User: A glutamate on one of the target's helices lies against the CDR1 and CDR2 loops of this nanobody. The target is the TrmB N-terminal domain-containing transcription regulator of a Thermoproteota archaeon.

Target sequence: MPCKRKKKAGNKSEVDEVGMKILKVLAEINAPARCGEIAKKAGIPTCRVTGKLRSLANKGLVDKPEKGKYLISEAGMMLIK

Starting nanobody: QVQLVESGGGLVQAGGSLRLSCAASGFTSNLHEMWWYRQAPGKEREWVAAINSIGDLTWYADSVKGRFTISRDNAKNTVYLQMNSLKPEDTAVYYCNVKDHPSLYEVEDYWGQGTQVTVSA

Here is the predicted structure of the unmutated complex.
């Protein structure tokens, strides 16, 4: 069957207010940072930060250079501008 | 399709210097961060350095700060790792990695085949 099924116009961005706050905090740090540091600066519980970081990383908005450390990606920087 | 080819590895005495190159092609966008990783025998692959698309921001692992410098020449689509003050513990296969962004919310990882660096005491 040829794919004439129209593709649902996908939501390319599902970055909520928490995700945006995390990205802005990472941009301020601009160095590999642990979840605890991110949570403290963002004023967000660590458990929420951890889950949101996974989502942001899957979208390429956050990189994980080292185990347990996160760095804002260039795409993430562009998103918060 | 993105292709990465590392070169410049070799044998060098402790305290010496070596410059690695990573030639890249096939990017789908202007957003392509370039990274260096290394893996020593029996160890996990570890991050070394990263550089943004235009080359004005760089990041380094603590173990190499002050000794290694990452740079890029976008006219040649090539990333470099200048390694100075080499130590035997820097012995590893060095891998080039690019994080290419076809869109703002998509990322693709590409890896080179690696180049061997051996630092003798």
């Amino acid at each position: 069957m040829p794919c004439k099924r129209k593709k649902k116009a996908g939501n390319k961005s599902e970055v909520d207010e928490v995700g945006m706050k995390i990205l802005k905090v990472l941009a301020e740090i601009n160095a590999p940072a642990r979840c605890g540091e991110i949570a403290k600066k963002a004023g967000i519980p660590t458990c929420r930060v951890t889950g949101k970081l996974r989502s942001l990383a899957n979208k390429g908005l956050v990189d994980k250079p080292e185990k347990g450390k996160y760095l804002i990606s260039e795409a993430g920087m562009m998103l918060i501008k | 399709q993105v292709q990465l080819v590392e070169s410049g590895g070799g044998l060098v005495q402790a305290g010496g210097s070596l410059r690695l190159s990573c030639a890249a092609s096939g990017f789908t966008s202007n957003l392509h961060e370039m990274w260096w990783y290394r893996q020593a025998p029996g160890k996990e692959r570890e991050w070394v350095a990263a550089i943004n698309s235009i080359g004005d921001l760089t990041w380094y692992a603590d173990s190499v700060k002050g000794r290694f410098t990452i740079s890029r020449d976008n006219a040649k689509n090539t990333v470099y790792l200048q390694m100075n003050s080499l130590k035997p513990e820097d012995t590893a296969v060095y891998y080039c990695n690019v994080k290419d962004h076809p869109s703002l919310y998509e990322v693709e990882d590409y890896w080179g085949q690696g180049t061997q660096v051996t630092v003798s005491a």

How does the binder sit?

Expert: All structures and binding effects here come from computer prediction, not from experiment. Numbering runs sequentially along each chain, without an antibody scheme. That glutamate is the target's E74, followed on its helix by A75, M77, M78 and L79. The binder's CDR3 reaches target G60, L61 and L79, while its W35 and W47 lie against the loop around target P65.

User: Each trial mutates the binder, building on the best design so far. What does N52Y in CDR2 do?

Expert: Its predicted effect is positive, so it is kept. The asparagine only grazes target E74. Tyrosine lays its ring against target S73 and E74 and hydrogen-bonds to D63 and the I72 backbone, probably helped by its longer reach and polar tip. Nearby, binder I54 gains contact with E74, and binder L57 with M77.

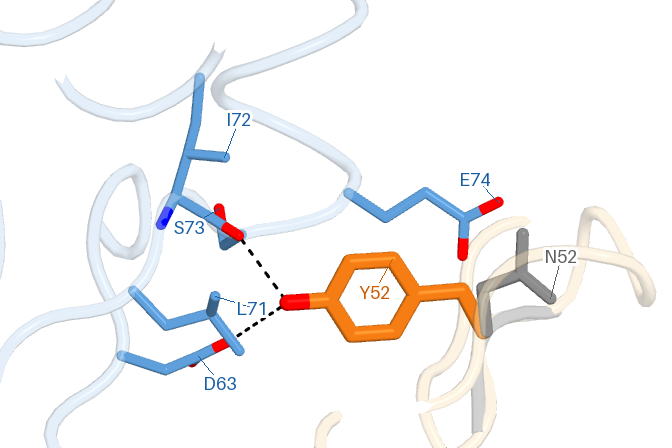
N52Y beside target D63, I72, S73 and E74, with the old side chain gray, the new one orange and the target's residues blue. Throughout, dashed lines are the polar contacts of just the one model drawn; the description keeps to bonds found in a majority of the models.

User: What about Y52V?

Expert: The predicted effect is strongly negative, and tyrosine stays. Valine touches only target E74. Short and nonpolar, it cannot supply the hydrogen bonds to target D63 and I72, and binder L57 and W59 also lose hold of target M77.

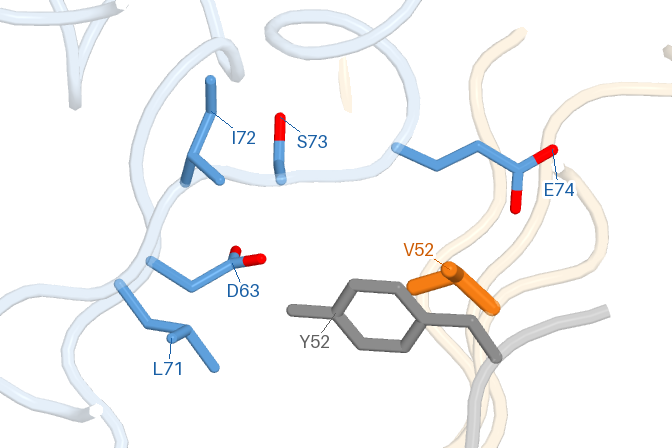
Y52V with target D63, I72, S73 and E74.

User: How does G55T+Y105F fare?

Expert: The pair has a positive predicted effect and carries forward. In CDR2, glycine has no stable contact, whereas threonine hydrogen-bonds to target E74 through backbone and side chain. In CDR3, phenylalanine keeps the tyrosine's contacts with target K59 and L61 and adds L79, a plausible fit for a ring with no hydroxyl. Either mutation could be responsible.

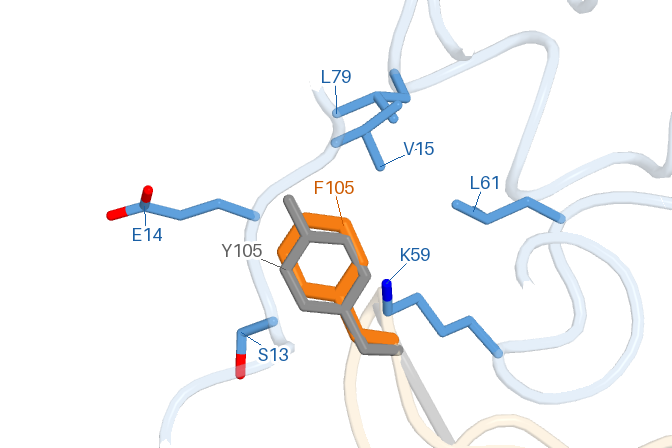
Y105F among target V15, K59, L61 and L79.

User: And E33Y+W35M+T55K?

Expert: This has a large negative predicted effect, with no reliable binding pose. Beforehand, binder E33 hydrogen-bonds to the target's E74 backbone despite lying near the like charge of D63, W35 covers target D63 and P65, and T55 bonds to E74. Any of these may be disrupted, but without a pose the cause stays open.

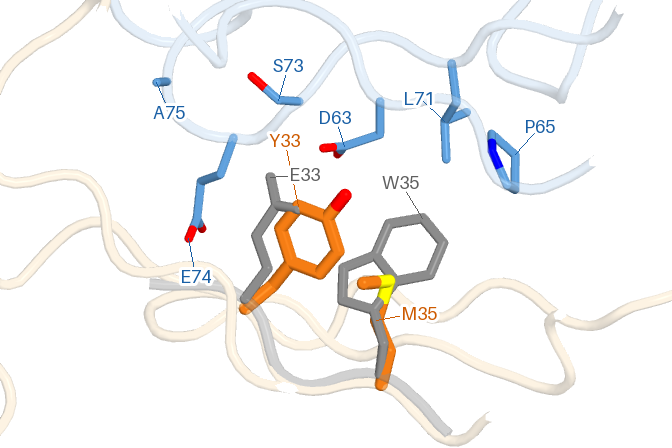
E33Y and W35M overlaid on the earlier pose, near target D63, P65, S73 and E74.

User: What happens with Y52L+L57Y in CDR2?

Expert: The predicted effect is very negative. Leucine at 52 still rests on target S73 and E74 but gives up M77 and the hydrogen bonds to D63 and I72. Tyrosine at 57 meets target M77 just as leucine does. The loss at 52 is the likelier cause, though it is not isolated here.

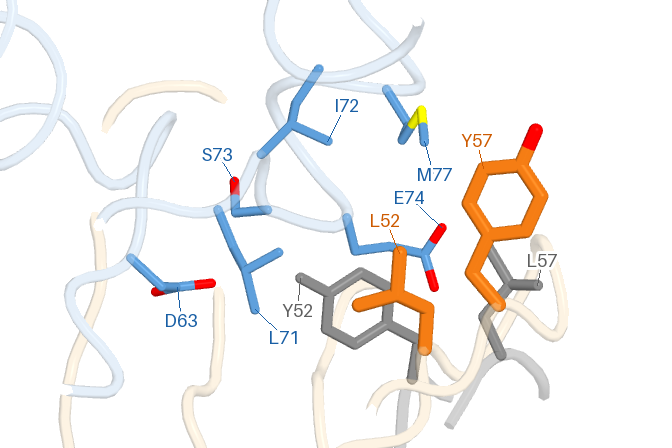
Y52L and L57Y with target D63, I72, E74 and M77.

User: What does Y52N+F105L+E106P give?

Expert: A strongly negative predicted effect, and no dependable pose. It removes the ring that bonds to target D63 and I72, along with the ring lying on target K59, L61 and L79. Binder E106 hardly meets the target, but proline could constrain CDR3. Their shares cannot be separated.

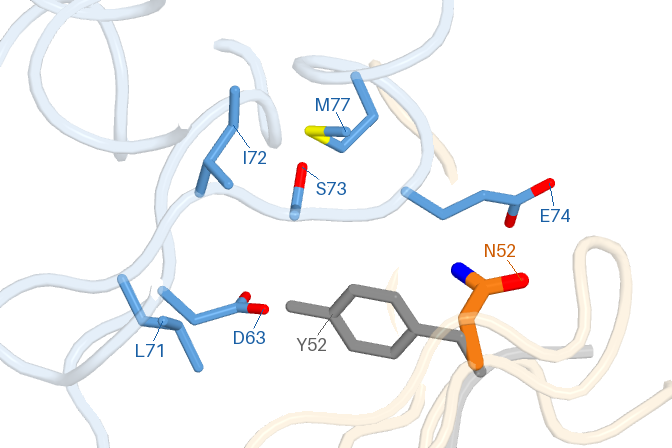
Y52N near target D63, I72, E74 and M77.

User: How about L31D+I54L?

Expert: Here the predicted effect is sharply negative, and the binder cannot be placed with confidence. L31 in CDR1 normally lies on target E74, A75 and M78, and I54 in CDR2 on E74 and M78. Aspartate would bring a negative charge to a partly nonpolar patch beside a glutamate, which makes it the chemical suspect.

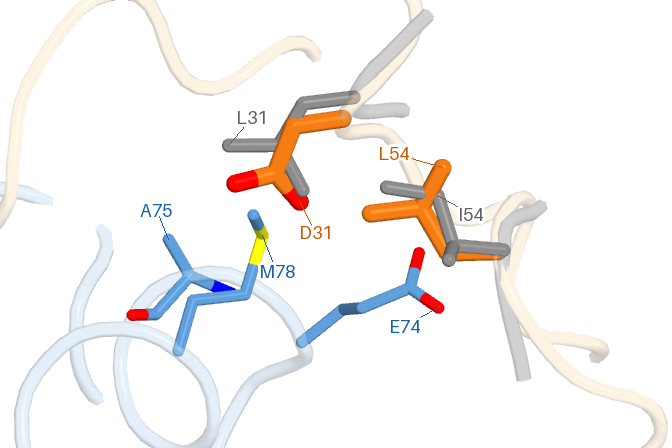
L31D and I54L overlaid on the earlier pose, by target E74, A75 and M78.

User: And E33Y+Y52H+V107P?

Expert: The predicted effect is heavily negative, with no trustworthy pose. Tyrosine at 33 removes a charge near target D63, but also the carboxylate that bonds to the E74 backbone. Histidine at 52 has less reach than tyrosine, and proline may distort CDR3 where V107 meets target G60. These remain possibilities only.

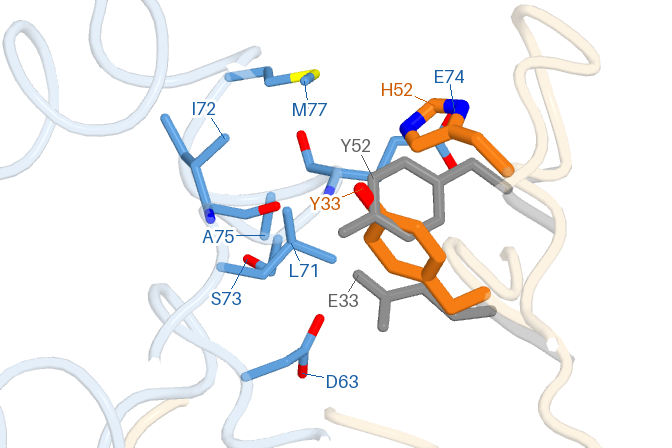
E33Y and Y52H overlaid on the earlier pose, with target D63, I72, S73 and E74.

User: What comes of T55Y+V107T?

Expert: Their predicted effect is strongly negative. Tyrosine at 55 keeps the backbone hydrogen bond to target E74 but loses threonine's side-chain bond. It spreads over target M77 and M78, while binder Y52, L57 and W59 all lose M77, so the ring may displace its neighbours. T107 trades target G60 for a backbone bond with K7, and binder E108 gains a salt bridge to target K6, evidently without making up the loss.

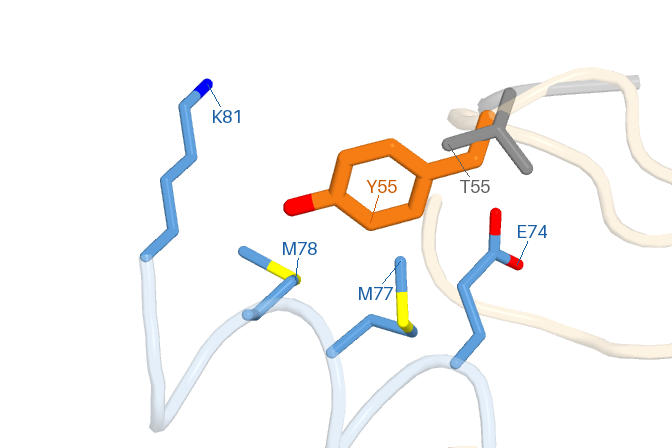
T55Y by target E74, M77 and M78, with the old binder overlaid on the new pose.

User: What does I54L do alone?

Expert: The predicted effect is neutral, and I54 is retained. Leucine, similar in size and just as nonpolar, keeps the backbone bond to target E74 and the packing against E74 and M78. This points to L31D as the main problem in the earlier pair.

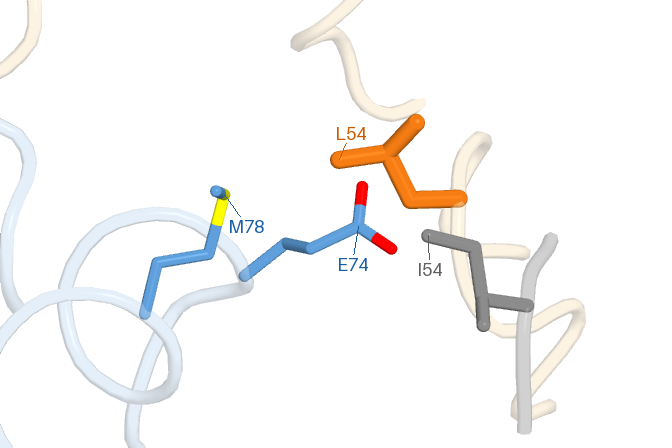
I54L against target E74 and M78.

User: How does L31M+Y52W turn out?

Expert: The predicted effect is negative by a wide margin. Methionine preserves leucine's contacts with target E74, A75 and M78. Tryptophan covers target I72, S73, E74 and M77 but makes none of tyrosine's hydrogen bonds, and binder L57 and W59 lose M77. Aromatic bulk at 52 seems insufficient, although L31M may contribute.

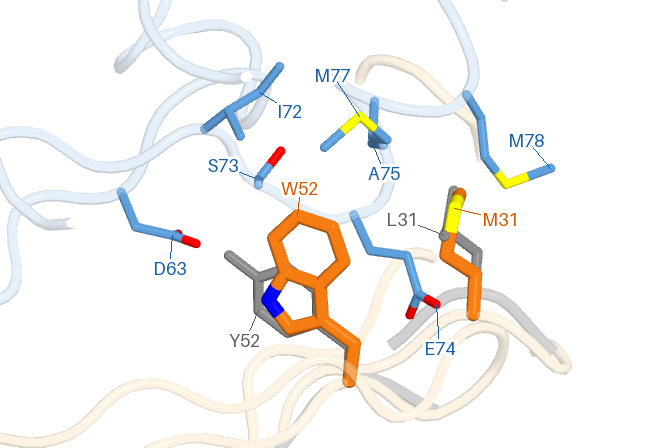
Y52W and L31M with target D63, I72, E74, M77 and M78.

User: What about L104Y in CDR3?

Expert: It has a negative predicted effect, so leucine stays. The side chain shifts from target A75 to M78, and binder Y52 loses target M77. A hydroxyl with no hydrogen-bond partner may suit this nonpolar helix face poorly.

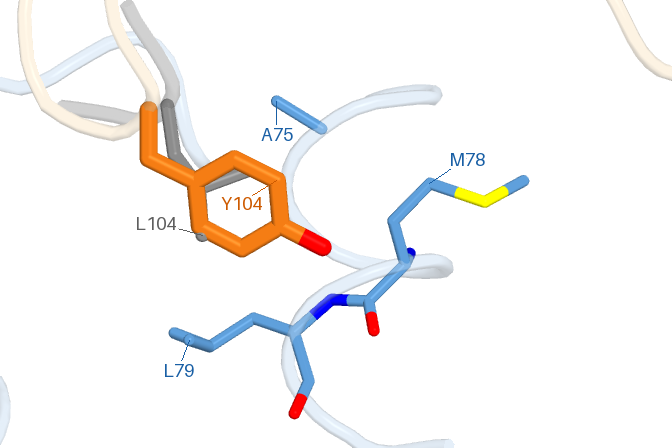
L104Y near target A75, M78 and L79.

User: And S53L+L57K+L104F?

Expert: The predicted effect is positive, and this becomes the best design so far. Leucine at 53 gives up serine's side-chain bond to target E74 but keeps the backbone one. Lysine at 57 still lies along target M77, and its amine hydrogen-bonds to N30. Phenylalanine at 104 extends leucine's contact with target A75 to M78 and L79. The added bond and wider nonpolar contact are plausible gains, but no single mutation can take the credit.

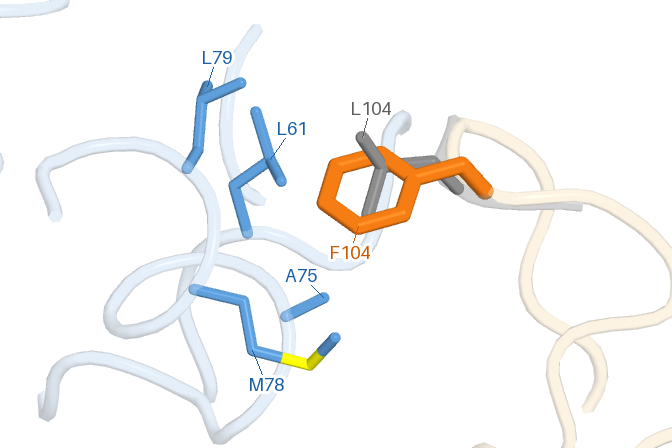
L104F by target L61, A75, M78 and L79, with the old binder overlaid on the new pose.

User: What is the result of W35L+F105W?

Expert: A large negative predicted effect, with no convincing pose. Leucine offers less surface where W35 covers target D63 and P65, and tryptophan may be too bulky where F105 meets target K59, L61 and L79. Either could be at fault.

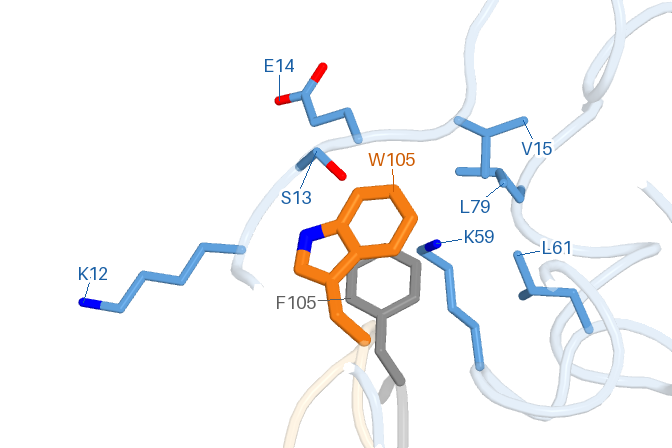
F105W among target V15, K59, L61 and L79.

User: What does Y52N do by itself?

Expert: Its predicted effect is strongly negative, and no reliable pose remains. The tyrosine's bonds to target D63 and I72 and its packing on S73, E74 and M77 appear central. The starting design does adopt a pose with asparagine here, so the later mutations may depend on this tyrosine.

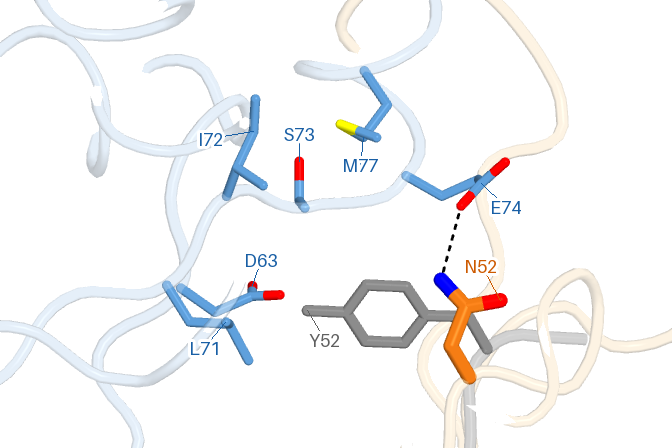
Y52N beside target D63, I72, S73, E74 and M77.

User: How about F105D?

Expert: The predicted effect is severely negative. Phenylalanine's packing on target K59, L61 and L79 gives way to glancing contact with S13 and K59, and binder I54 and F104 lose target M78. A short, charged side chain probably cannot cover these leucines, even with a lysine nearby.

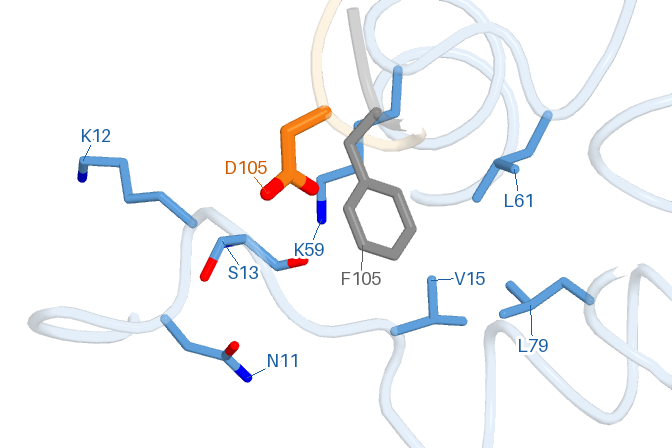
F105D with target S13, K59, L61 and L79.

User: And Y52I+F105R+V107L?

Expert: Together they have a very negative predicted effect and yield no credible pose. Isoleucine cannot make tyrosine's bonds to target D63 and I72, arginine would put a positive charge by target K59 and the leucines, and L107 adds bulk at target G60. The first two echo earlier losses, but none is isolated.

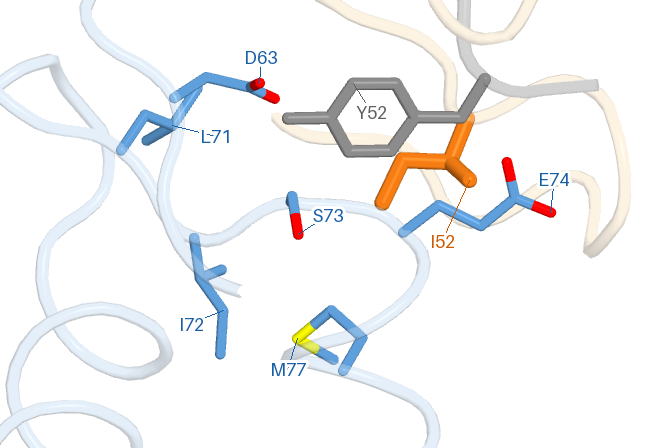
Y52I near target D63, I72, E74 and M77.

User: What does E108D in CDR3 change?

Expert: The predicted effect is essentially nil, and E108 is retained. Glutamate forms a salt bridge with target K4, while the shorter aspartate has no lasting contact. That bridge to the target's lysine-rich N-terminal stretch apparently adds little.

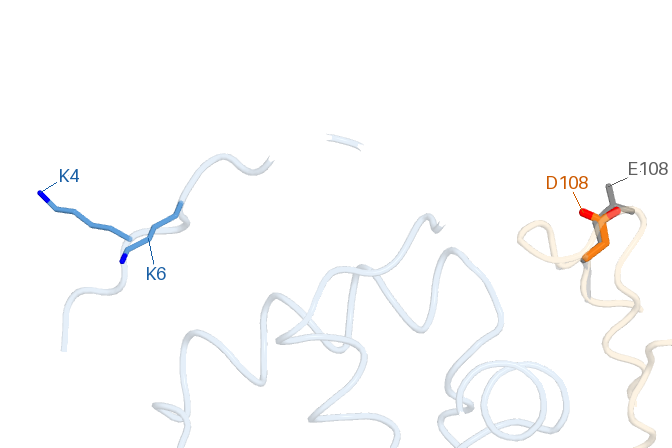
E108D with target K4 and K6.

User: What about F104I+E106T?

Expert: The predicted effect is about neutral, so neither is adopted. Isoleucine keeps target L79 but loses A75 and M78, while binder L31 picks up M78, perhaps compensating. Position 106 only brushes the target's lysines with either side chain.

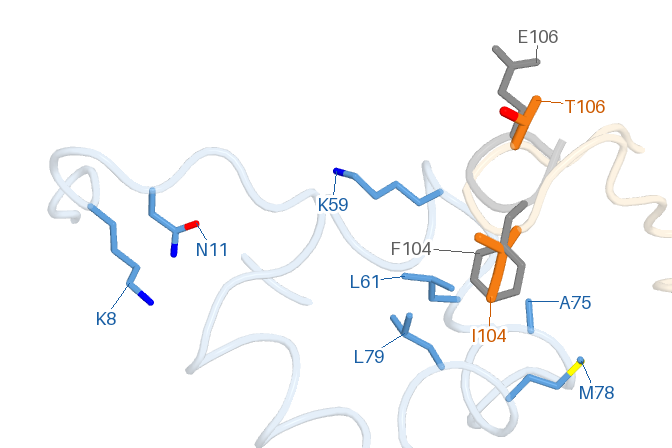
F104I and E106T near target K59, A75, M78 and L79.

User: Which design is best overall?

Expert: The one carrying N52Y+S53L+G55T+L57K+L104F+Y105F. Its predicted binding is far better than the starting design's, and its modelled interface is confident.

Final nanobody: QVQLVESGGGLVQAGGSLRLSCAASGFTSNLHEMWWYRQAPGKEREWVAAIYLITDKTWYADSVKGRFTISRDNAKNTVYLQMNSLKPEDTAVYYCNVKDHPSFFEVEDYWGQGTQVTVSA

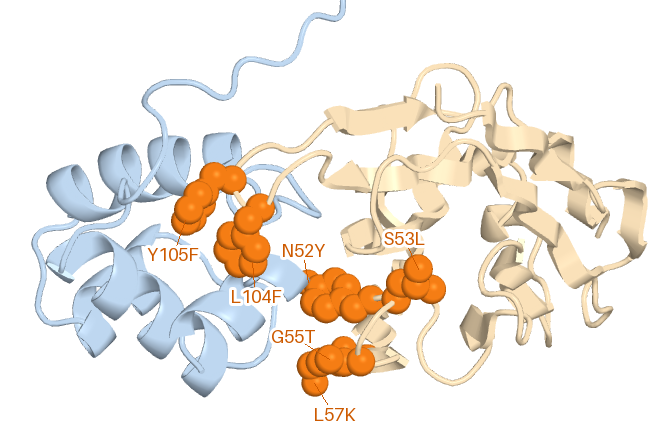
The whole final complex, with the target pale blue, the binder pale orange and side chains that differ from the start as orange spheres.

User: What does this target want from a binder?

Expert: The predictions favor tyrosine at binder position 52 above all, with a ring to lie on target S73, E74 and M77 and a hydroxyl within reach of D63 and the I72 backbone. They also favor a CDR2 that surrounds target E74 with hydrogen bonds, from the backbone of 53 to 55 and from a small polar side chain such as T55.

Around that core they favor nonpolar side chains: leucine at 31 against target E74 and A75, isoleucine or leucine at 54 against M78, and phenylalanine at 105 against L61 and L79. At 104, phenylalanine fits and isoleucine appears tolerated. Lysine at 57 can span target M77 and N30, though its support comes from a combined trial. Binder E33 and W35 seem worth keeping, but are only ever changed alongside other positions. Positions 106 and 108 look more permissive.

The predictions argue against replacing Y52, against aspartate at 105 and tyrosine at 104, and less directly against aspartate at 31 and a large ring at 55. They give little reason to pursue salt bridges with the target's N-terminal lysines.